# Antibody design against a Neptunitalea chrysea sorting-domain protein

A loop tyrosine, contacted by both antibody chains, distinguished this site on the secretion system C-terminal sorting domain-containing protein of Neptunitalea chrysea.

Target sequence: MNISQLHTPINYSSDCALGVDVVEGNQTIAVYPNPTSNFITIDTPMDIDYIELYDLTGRKLNTFYTGFEKLPLDCAKGTYLLKMYASVLETKKVVVR

Starting antibody Fv: VH: DVQLQESGPGLVKPSQSLSLTCSVTGYSITRGGAWNWIRQFPGNKLEWMGYILSGGRTYYNPSLKNRVSITRDTSKNQFFLKLNSVTAEDTARYYCTRLGYVNEYWGQGTLVTVSA VL: DIVMTQSQKFMSTSVGDRVSITCKASQNIANSVAWYQQKPGQSPKLLIYSASSRYTGVPDRFTGSGSGTDFTLTINNMKSEDLADYFCQQTFDPPHTFGAGTKLELK

Folding the sequences together gives this model.
Amino acid sequence: MNISQLHTPINYSSDCALGVDVVEGNQTIAVYPNPTSNFITIDTPMDIDYIELYDLTGRKLNTFYTGFEKLPLDCAKGTYLLKMYASVLETKKVVVR
Amino acid sequence: DVQLQESGPGLVKPSQSLSLTCSVTGYSITRGGAWNWIRQFPGNKLEWMGYILSGGRTYYNPSLKNRVSITRDTSKNQFFLKLNSVTAEDTARYYCTRLGYVNEYWGQGTLVTVSA
Amino acid sequence: DIVMTQSQKFMSTSVGDRVSITCKASQNIANSVAWYQQKPGQSPKLLIYSASSRYTGVPDRFTGSGSGTDFTLTINNMKSEDLADYFCQQTFDPPHTFGAGTKLELK
Repeated sequence: MNISQLHTPINYSSDCALGVDVVEGNQTIAVYPNPTSNFITIDTPMDIDYIELYDLTGRKLNTFYTGFEKLPLDCAKGTYLLKMYASVLETKKVVVR
Repeated sequence: DVQLQESGPGLVKPSQSLSLTCSVTGYSITRGGAWNWIRQFPGNKLEWMGYILSGGRTYYNPSLKNRVSITRDTSKNQFFLKLNSVTAEDTARYYCTRLGYVNEYWGQGTLVTVSA
Repeated sequence: DIVMTQSQKFMSTSVGDRVSITCKASQNIANSVAWYQQKPGQSPKLLIYSASSRYTGVPDRFTGSGSGTDFTLTINNMKSEDLADYFCQQTFDPPHTFGAGTKLELK
């Protein structure tokens, strides 16, 4: 766990957490369709560093560095969390049906 | 177009520090992406050394045992590698890269030799 | 660390052949695999990301497949310019480790 990450006001680290954080950010990132059957689109003017997909138990299921216009969610039906790393961390709930 | 260019000394003495600069043109290092250092040893083995993200967060390869640091100067659009306490086993070609599959970029690499 | 194993260090092939290069991950990494081509004197070039997506400008004779732990890069209709080293890399968790590489040579 890198404790020095706690001193940067804009950059979050999951290193210190139980693995899943939900932060209600501003509404600059659109994620659709939600619910989805197999893929999502990330629509934002920001350039994203990468995206992590988590289940609700906090287990990481995938990491994506590109392909944000059609991001495959090969997951069982359920609710998932997307952590989107850009200049700030944003988290969105995604439902696979 | 985005370009990455490595610069720094090609010869470093054992026990000293290796310092390299990646100069980035055509894209701001704070706008997005993961900004990596990767080295290639004689015999072609590739090793990911670490990255600095657009927000400044860093991750380092544990195999480097805290010898590595990656920093940046956003006003010059540069990021840096420092590797302490080098030995001959650190002789390699060092690349800086931007990881981003639509826009992945590699520098041409710079050879660093560690020799007495 | 996630270990990426390319079991064949060396493969002999002929122009026109179908060639398959394999890579195994030490744990499930979903589709978080990239494939690189490297020719002598050049930096690695990205071919495939997310296991099966071709990078911009990569010919369609290069295809990637697999998920979980077993991944394959396939070159259909092998051409002389495809003689190179090929590396897989996992992008699931840092450190983003590489396989040891597979060198293609002409018979």

That residue, target Tyr65, lay between Asp47 and Asp49 on the heavy-chain side and Lys60 through Thr63 on the light-chain side. Numbering is sequential along each chain. All structures were modelled, and effects on binding were computed from them rather than measured. The parent in each trial was the best design so far.

## Trial 1: Heavy-chain G32P

Gly32 in CDR-H1 grazed target Asp47 and Asp49. With proline, predicted affinity was far lower. No reliable pose emerged, but proline may have restricted a backbone that needed glycine's flexibility.

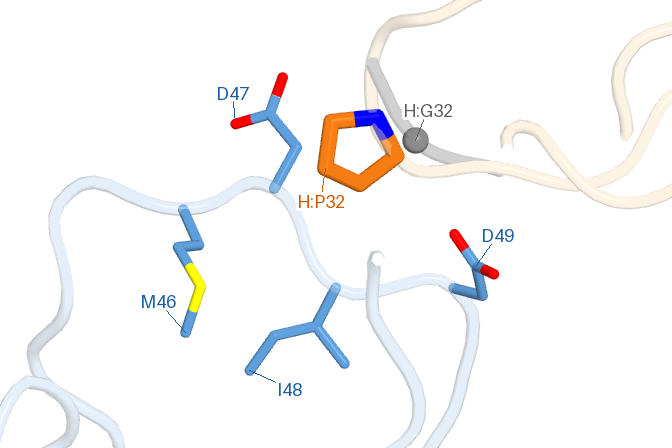
Heavy-chain G32P is overlaid on the parent's pose, old residue gray and new orange, with target Asp47, Ile48 and Asp49 in blue. Dashes in these pictures mark polar contacts in a single prediction; the text follows the consensus of the predictions, so the two can differ.

## Trial 2: Heavy-chain G55Q + Y101R

Gly55 in CDR-H2 brushed target Asp49, while Tyr101 in CDR-H3 rested against target Tyr65 and Thr66. The pair was predicted to stabilize the complex and was kept.

In a shifted pose, Arg101 hydrogen-bonded to the target's Ile42 backbone, lay against Phe68, and used its own backbone to bond with Thr66 and Gly67. Target Tyr65 gained packing from heavy-chain Ala34 and Tyr51 and light-chain His96. Gln55 made only glancing contacts. The rearrangement probably helped, though neither mutation was tested alone.

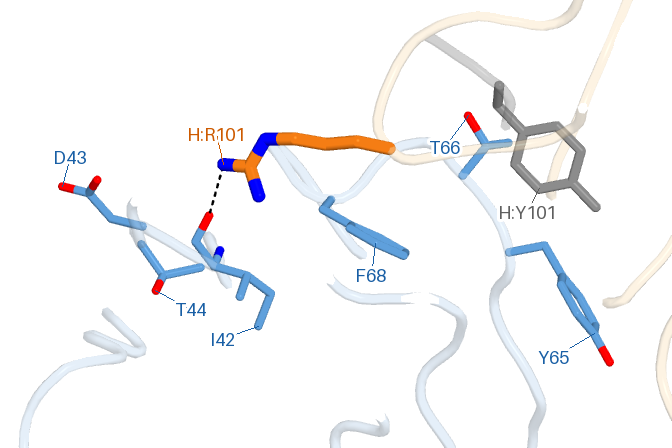
Heavy-chain Y101R is overlaid in the new pose beside target Ile42, Tyr65, Thr66 and Phe68.

## Trial 3: Heavy-chain R101W + light-chain A30L

Arg101 engaged target Ile42 and Thr66 through Phe68, and Ala30 in CDR-L1 touched target Asn62. These mutations were expected to hurt badly. The complex could not be modelled reliably, so crowding by either new side chain was only a possible cause.

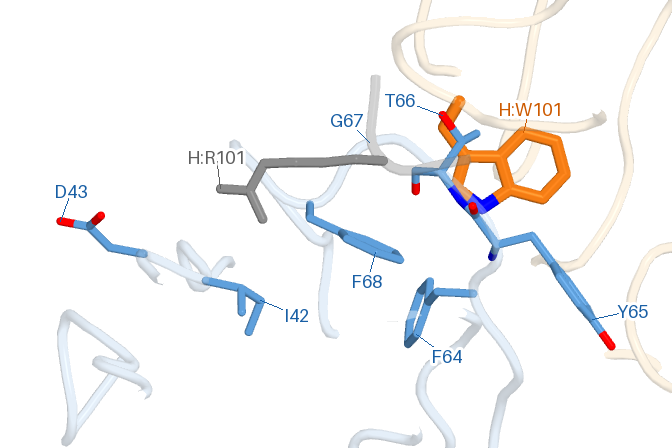
Heavy-chain R101W is overlaid on the parent's pose near target Ile42 and Phe68.

## Trial 4: Light-chain F92W + H96K

In CDR-L3, Phe92 lay across target Lys60, Leu61 and Asn62, its backbone bonding to Lys60 and Thr63, while His96 leaned on target Tyr65. Predicted affinity was lower. These contacts all survived, and light-chain Ser50 gained packing against target Phe64, leaving the loss unexplained.

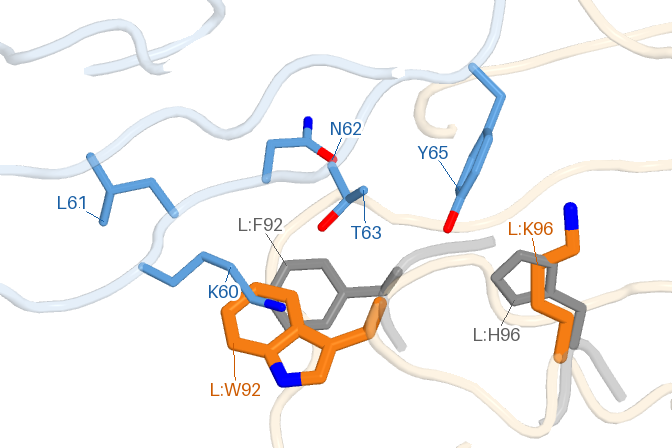
Light-chain F92W + H96K appear with target Lys60 through Thr63 and Tyr65.

## Trial 5: Heavy-chain A34L + light-chain F92V

Ala34 in CDR-H1 abutted target Tyr65, and Phe92 covered target Lys60 through Asn62. The combination was predicted to destabilize the complex severely and gave no trustworthy pose. Leucine may have crowded the tyrosine, or valine may have covered too little surface.

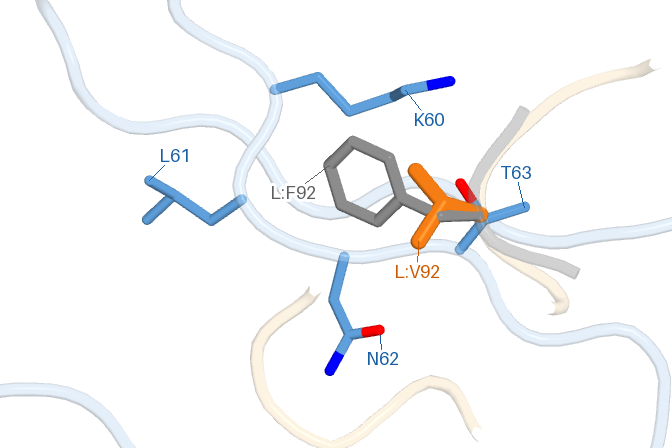
Light-chain F92V is overlaid on the parent's pose beside target Lys60 through Thr63.

## Trial 6: Light-chain N31T

Asn31 in CDR-L1 hydrogen-bonded to target Asn62. Threonine gave higher predicted affinity and was carried forward. It made a hydrogen bond to the same residue, so the contacts did not explain the gain.

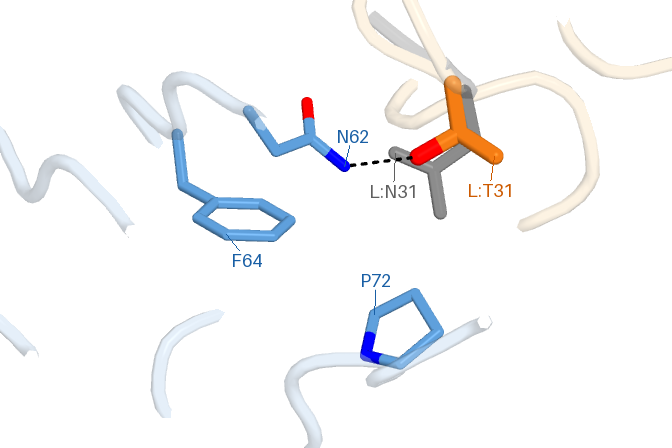
Light-chain N31T is shown with target Asn62, Phe64 and Pro72.

## Trial 7: Heavy-chain A34F + N103D

Ala34 sat against target Tyr65, while Asn103 in CDR-H3 scarcely reached target Thr66. Predicted affinity was much lower, with no dependable pose. As with leucine, bulk at position 34 was a plausible but unisolated cause.

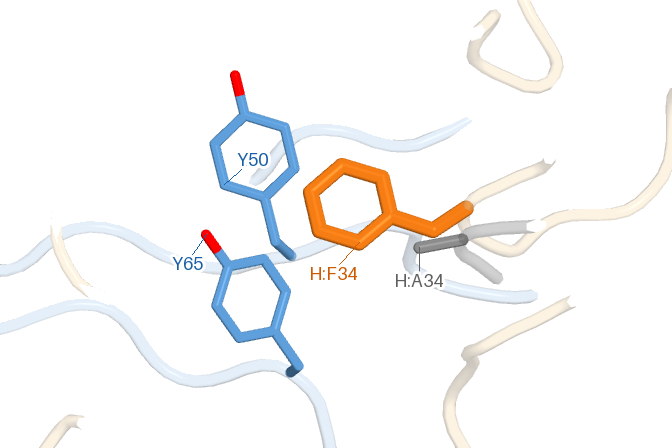
Heavy-chain A34F appears beside target Tyr50 and Tyr65.

## Trial 8: Heavy-chain A34S + light-chain T91L

Ala34 and CDR-L3 Thr91 both bordered target Tyr65. Their replacement was expected to help, and this variant became the parent.

Both new residues still packed against the tyrosine. Heavy-chain Arg101 gained a salt bridge to target Glu69, while light-chain Ser32 lost its hydrogen bond to target Asn62. A small serine and a larger, nonpolar leucine may together have fitted the ring more closely.

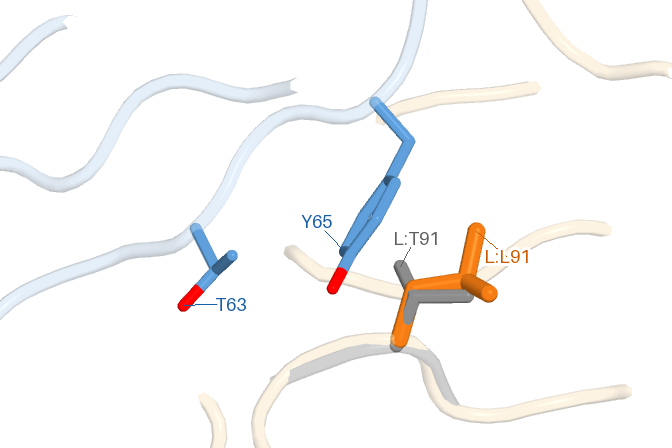
Light-chain T91L is shown with target Thr63 and Tyr65.

## Trial 9: Heavy-chain N103D + light-chain V33L

Asn103 grazed target Thr66, and Val33 in CDR-L1 had no persistent target contact. The pair was predicted to destabilize the complex. Contacts were unchanged, suggesting an indirect effect of charge or loop packing.

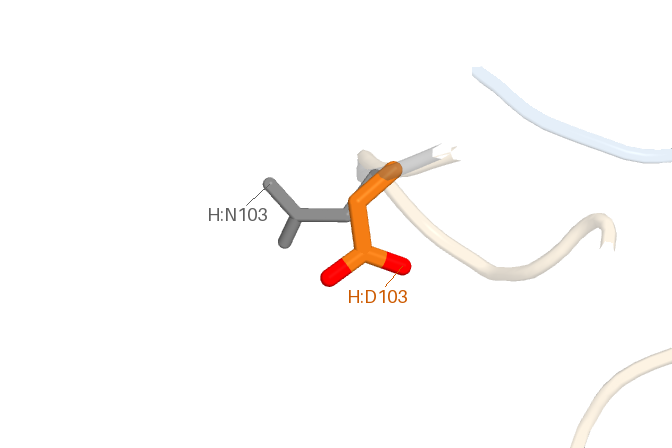
Heavy-chain N103D is shown with no target residue near enough to draw.

## Trial 10: Heavy-chain G32R + Y51E

The Gly32 backbone bonded to target Asp47, while Tyr51 in CDR-H2 met target Tyr65 through packing and a hydrogen bond. Predicted affinity fell far below the parent's.

The pose moved, and Arg32 added bonds to the target's Ile48 and Tyr65 backbones. However, Glu51 and heavy-chain Ser34 lost contact with Tyr65. Opening the tyrosine's pocket, and adding negative charge near an acidic patch, probably outweighed the new bonds.

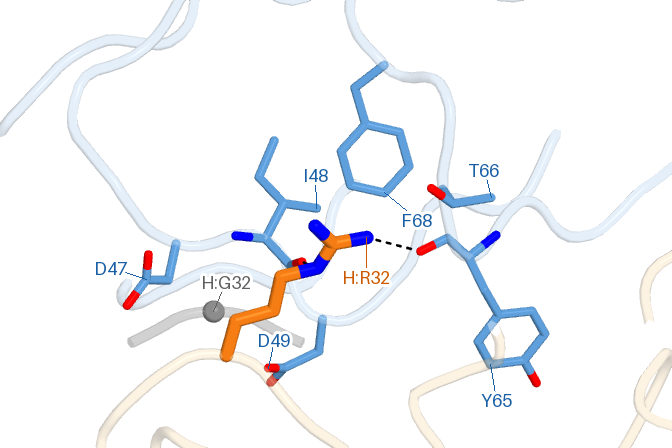
Heavy-chain G32R appears with target Asp47, Ile48, Asp49 and Tyr65.

## Trial 11: Heavy-chain R101N + light-chain F92Y

Arg101 contacted target Ile42 and Gly67 through Glu69, and Phe92 lined target Lys60 through Thr63. Predicted affinity was essentially unchanged, so the parent stayed.

Asn101 lost the Ile42 bond and the salt bridge but hydrogen-bonded along target Thr66 through Phe68. Tyr92 left target Leu61 and added a bond to the Lys60 backbone. Gains and losses may have cancelled.

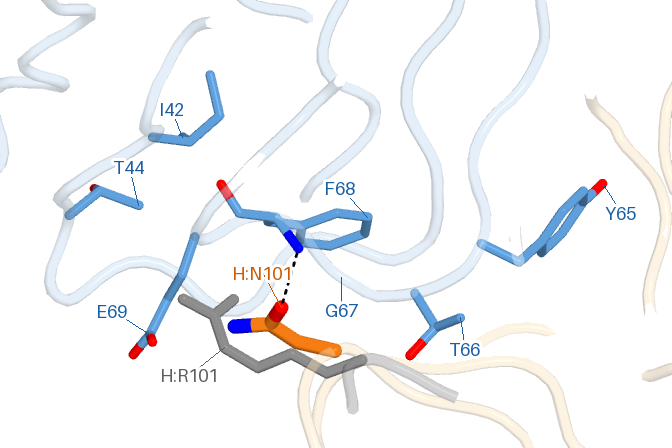
Heavy-chain R101N is shown with target Ile42 and Tyr65 through Glu69.

## Trial 12: Heavy-chain L53P + light-chain L91F

Leu53 in CDR-H2 rested on target Asp49 and Tyr50, and Leu91 on target Tyr65. The mutations were expected to hurt greatly. Pro53 only skimmed Asp49, Phe91 stayed against Tyr65, and heavy-chain Arg101 lost its backbone bond to target Phe68. Lost packing or an oversized ring could have been responsible.

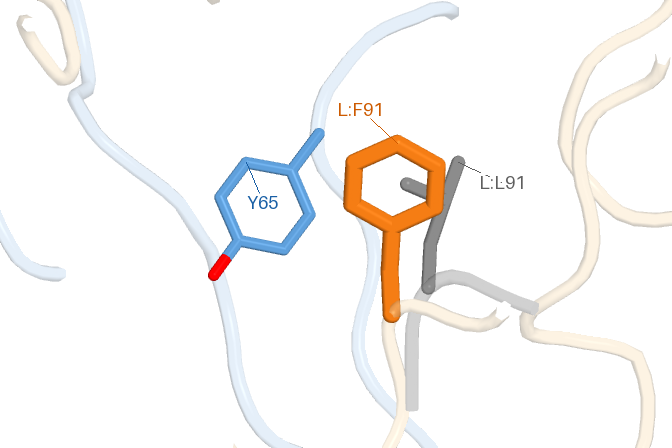
Light-chain L91F appears beside target Tyr65.

## Trial 13: Light-chain F92D

Phe92 spanned target Lys60 through Asn62, with backbone bonds to Lys60 and Thr63. Aspartate lowered predicted affinity. It hydrogen-bonded to target Asn62 and Thr63 but abandoned Lys60 and Leu61, suggesting that a short, charged group could not replace broad nonpolar coverage.

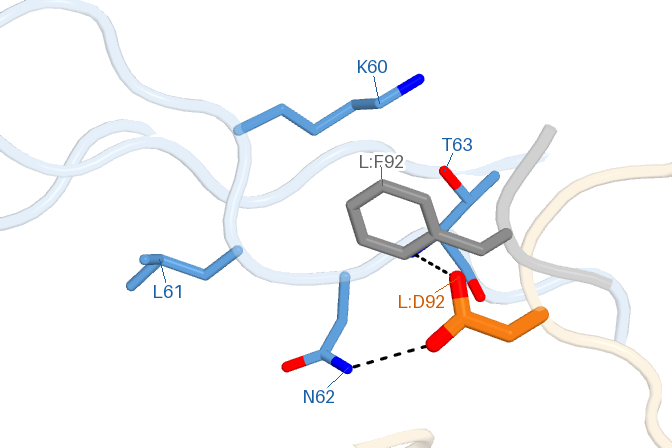
Light-chain F92D is shown with target Lys60 through Thr63.

## Trial 14: Light-chain L91V

Leu91 pressed against target Tyr65. Shortening it was predicted to destabilize the complex sharply. Valine still touched the ring, but heavy-chain Arg101 lost its salt bridge to target Glu69 and light-chain Ser32 regained its bond to target Asn62. This echoed the earlier arrangement with similarly shaped threonine, suggesting that leucine's reach helped seat the target.

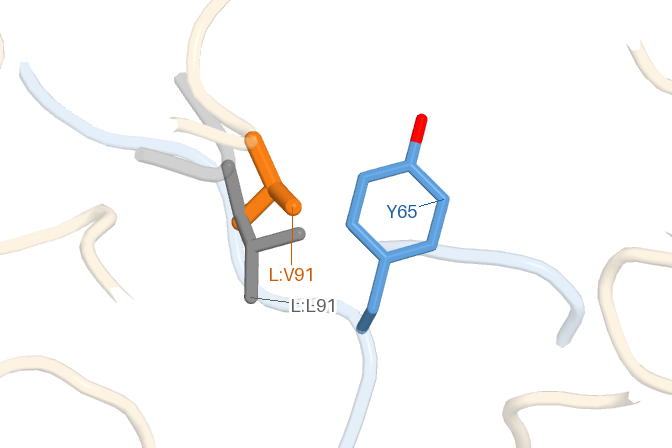
Light-chain L91V appears next to target Tyr65.

## Trial 15: Light-chain S32N + D93N

Ser32 in CDR-L1 bonded to the target's Thr63 backbone, and Asp93 in CDR-L3 formed a salt bridge with target Lys60. The variant had far lower predicted affinity. Asn32 kept its bond and added one to target Asn62, while Asn93 held Lys60 by hydrogen bonding alone. Losing the charge pair was a likely cause, although extra bulk at position 32 could have contributed.

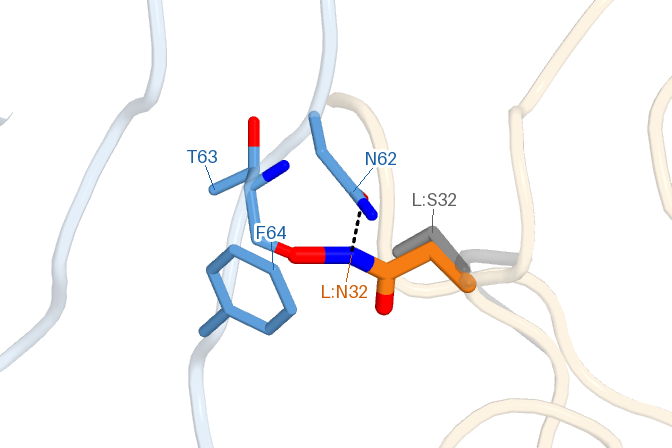
Light-chain S32N is overlaid in the new pose with target Asn62, Thr63 and Phe64.

## Trial 16: Light-chain S50L + F92M

Ser50 in CDR-L2 brushed target Phe64 and Pro72, while Phe92 lay along target Lys60 through Thr63. The pair was expected neither to help nor to hurt and was not kept. Leu50 packed against Phe64 and Pro72, and Met92 preserved phenylalanine's contacts. Loss of the salt bridge between heavy-chain Arg101 and target Glu69 may have offset the added packing.

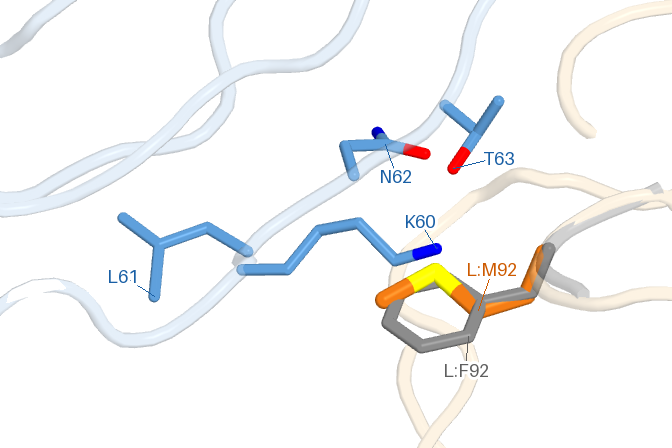
Light-chain F92M is shown with target Lys60 through Thr63.

## What the predictions favored

The best design came from trial 8 and carried heavy-chain A34S + G55Q + Y101R and light-chain N31T + T91L. Its modelled interface was confident, and its predicted affinity was far higher than the starting design's.

Best design: VH: DVQLQESGPGLVKPSQSLSLTCSVTGYSITRGGSWNWIRQFPGNKLEWMGYILSQGRTYYNPSLKNRVSITRDTSKNQFFLKLNSVTAEDTARYYCTRLGRVNEYWGQGTLVTVSA VL: DIVMTQSQKFMSTSVGDRVSITCKASQNIATSVAWYQQKPGQSPKLLIYSASSRYTGVPDRFTGSGSGTDFTLTINNMKSEDLADYFCQQLFDPPHTFGAGTKLELK

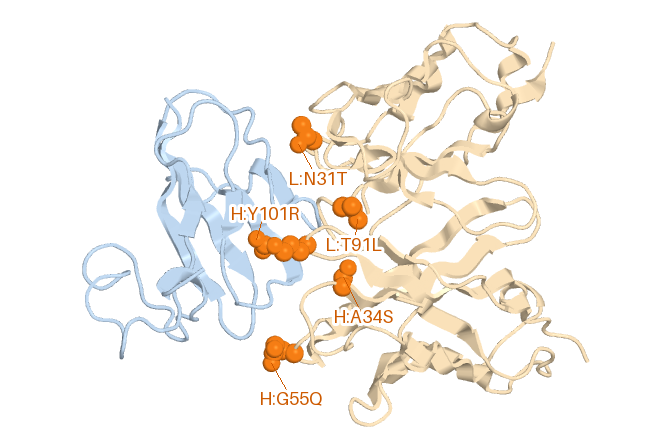
The whole complex shows the target in pale blue, the binder in pale orange and the mutated side chains as orange spheres.

The predictions favored a close-fitting pocket for target Tyr65, built from light-chain Leu91 and His96, heavy-chain Tyr51 and Leu99, and a small residue at heavy-chain 34. The preference for leucine over valine at light-chain 91 had the most direct support.

On one side, target Asp47 and Asp49 were met by positively charged heavy-chain Arg31, the backbones of Gly32 and Gly33, and polar Ser54, with Leu53 packing alongside. Heavy-chain 101 followed the target's Thr66 to Glu69 loop, where arginine or asparagine supplied hydrogen bonds. On the other side, target Lys60 through Thr63 suited light-chain Thr31, a large, mostly nonpolar residue at 92 and probably a negative charge at 93.

The predictions argued directly against proline at heavy-chain 32, valine at light-chain 91 and aspartate at light-chain 92. Paired mutations also cast doubt on bulk at heavy-chain 34, acidic residues at heavy-chain 51 or 103, and proline at heavy-chain 53.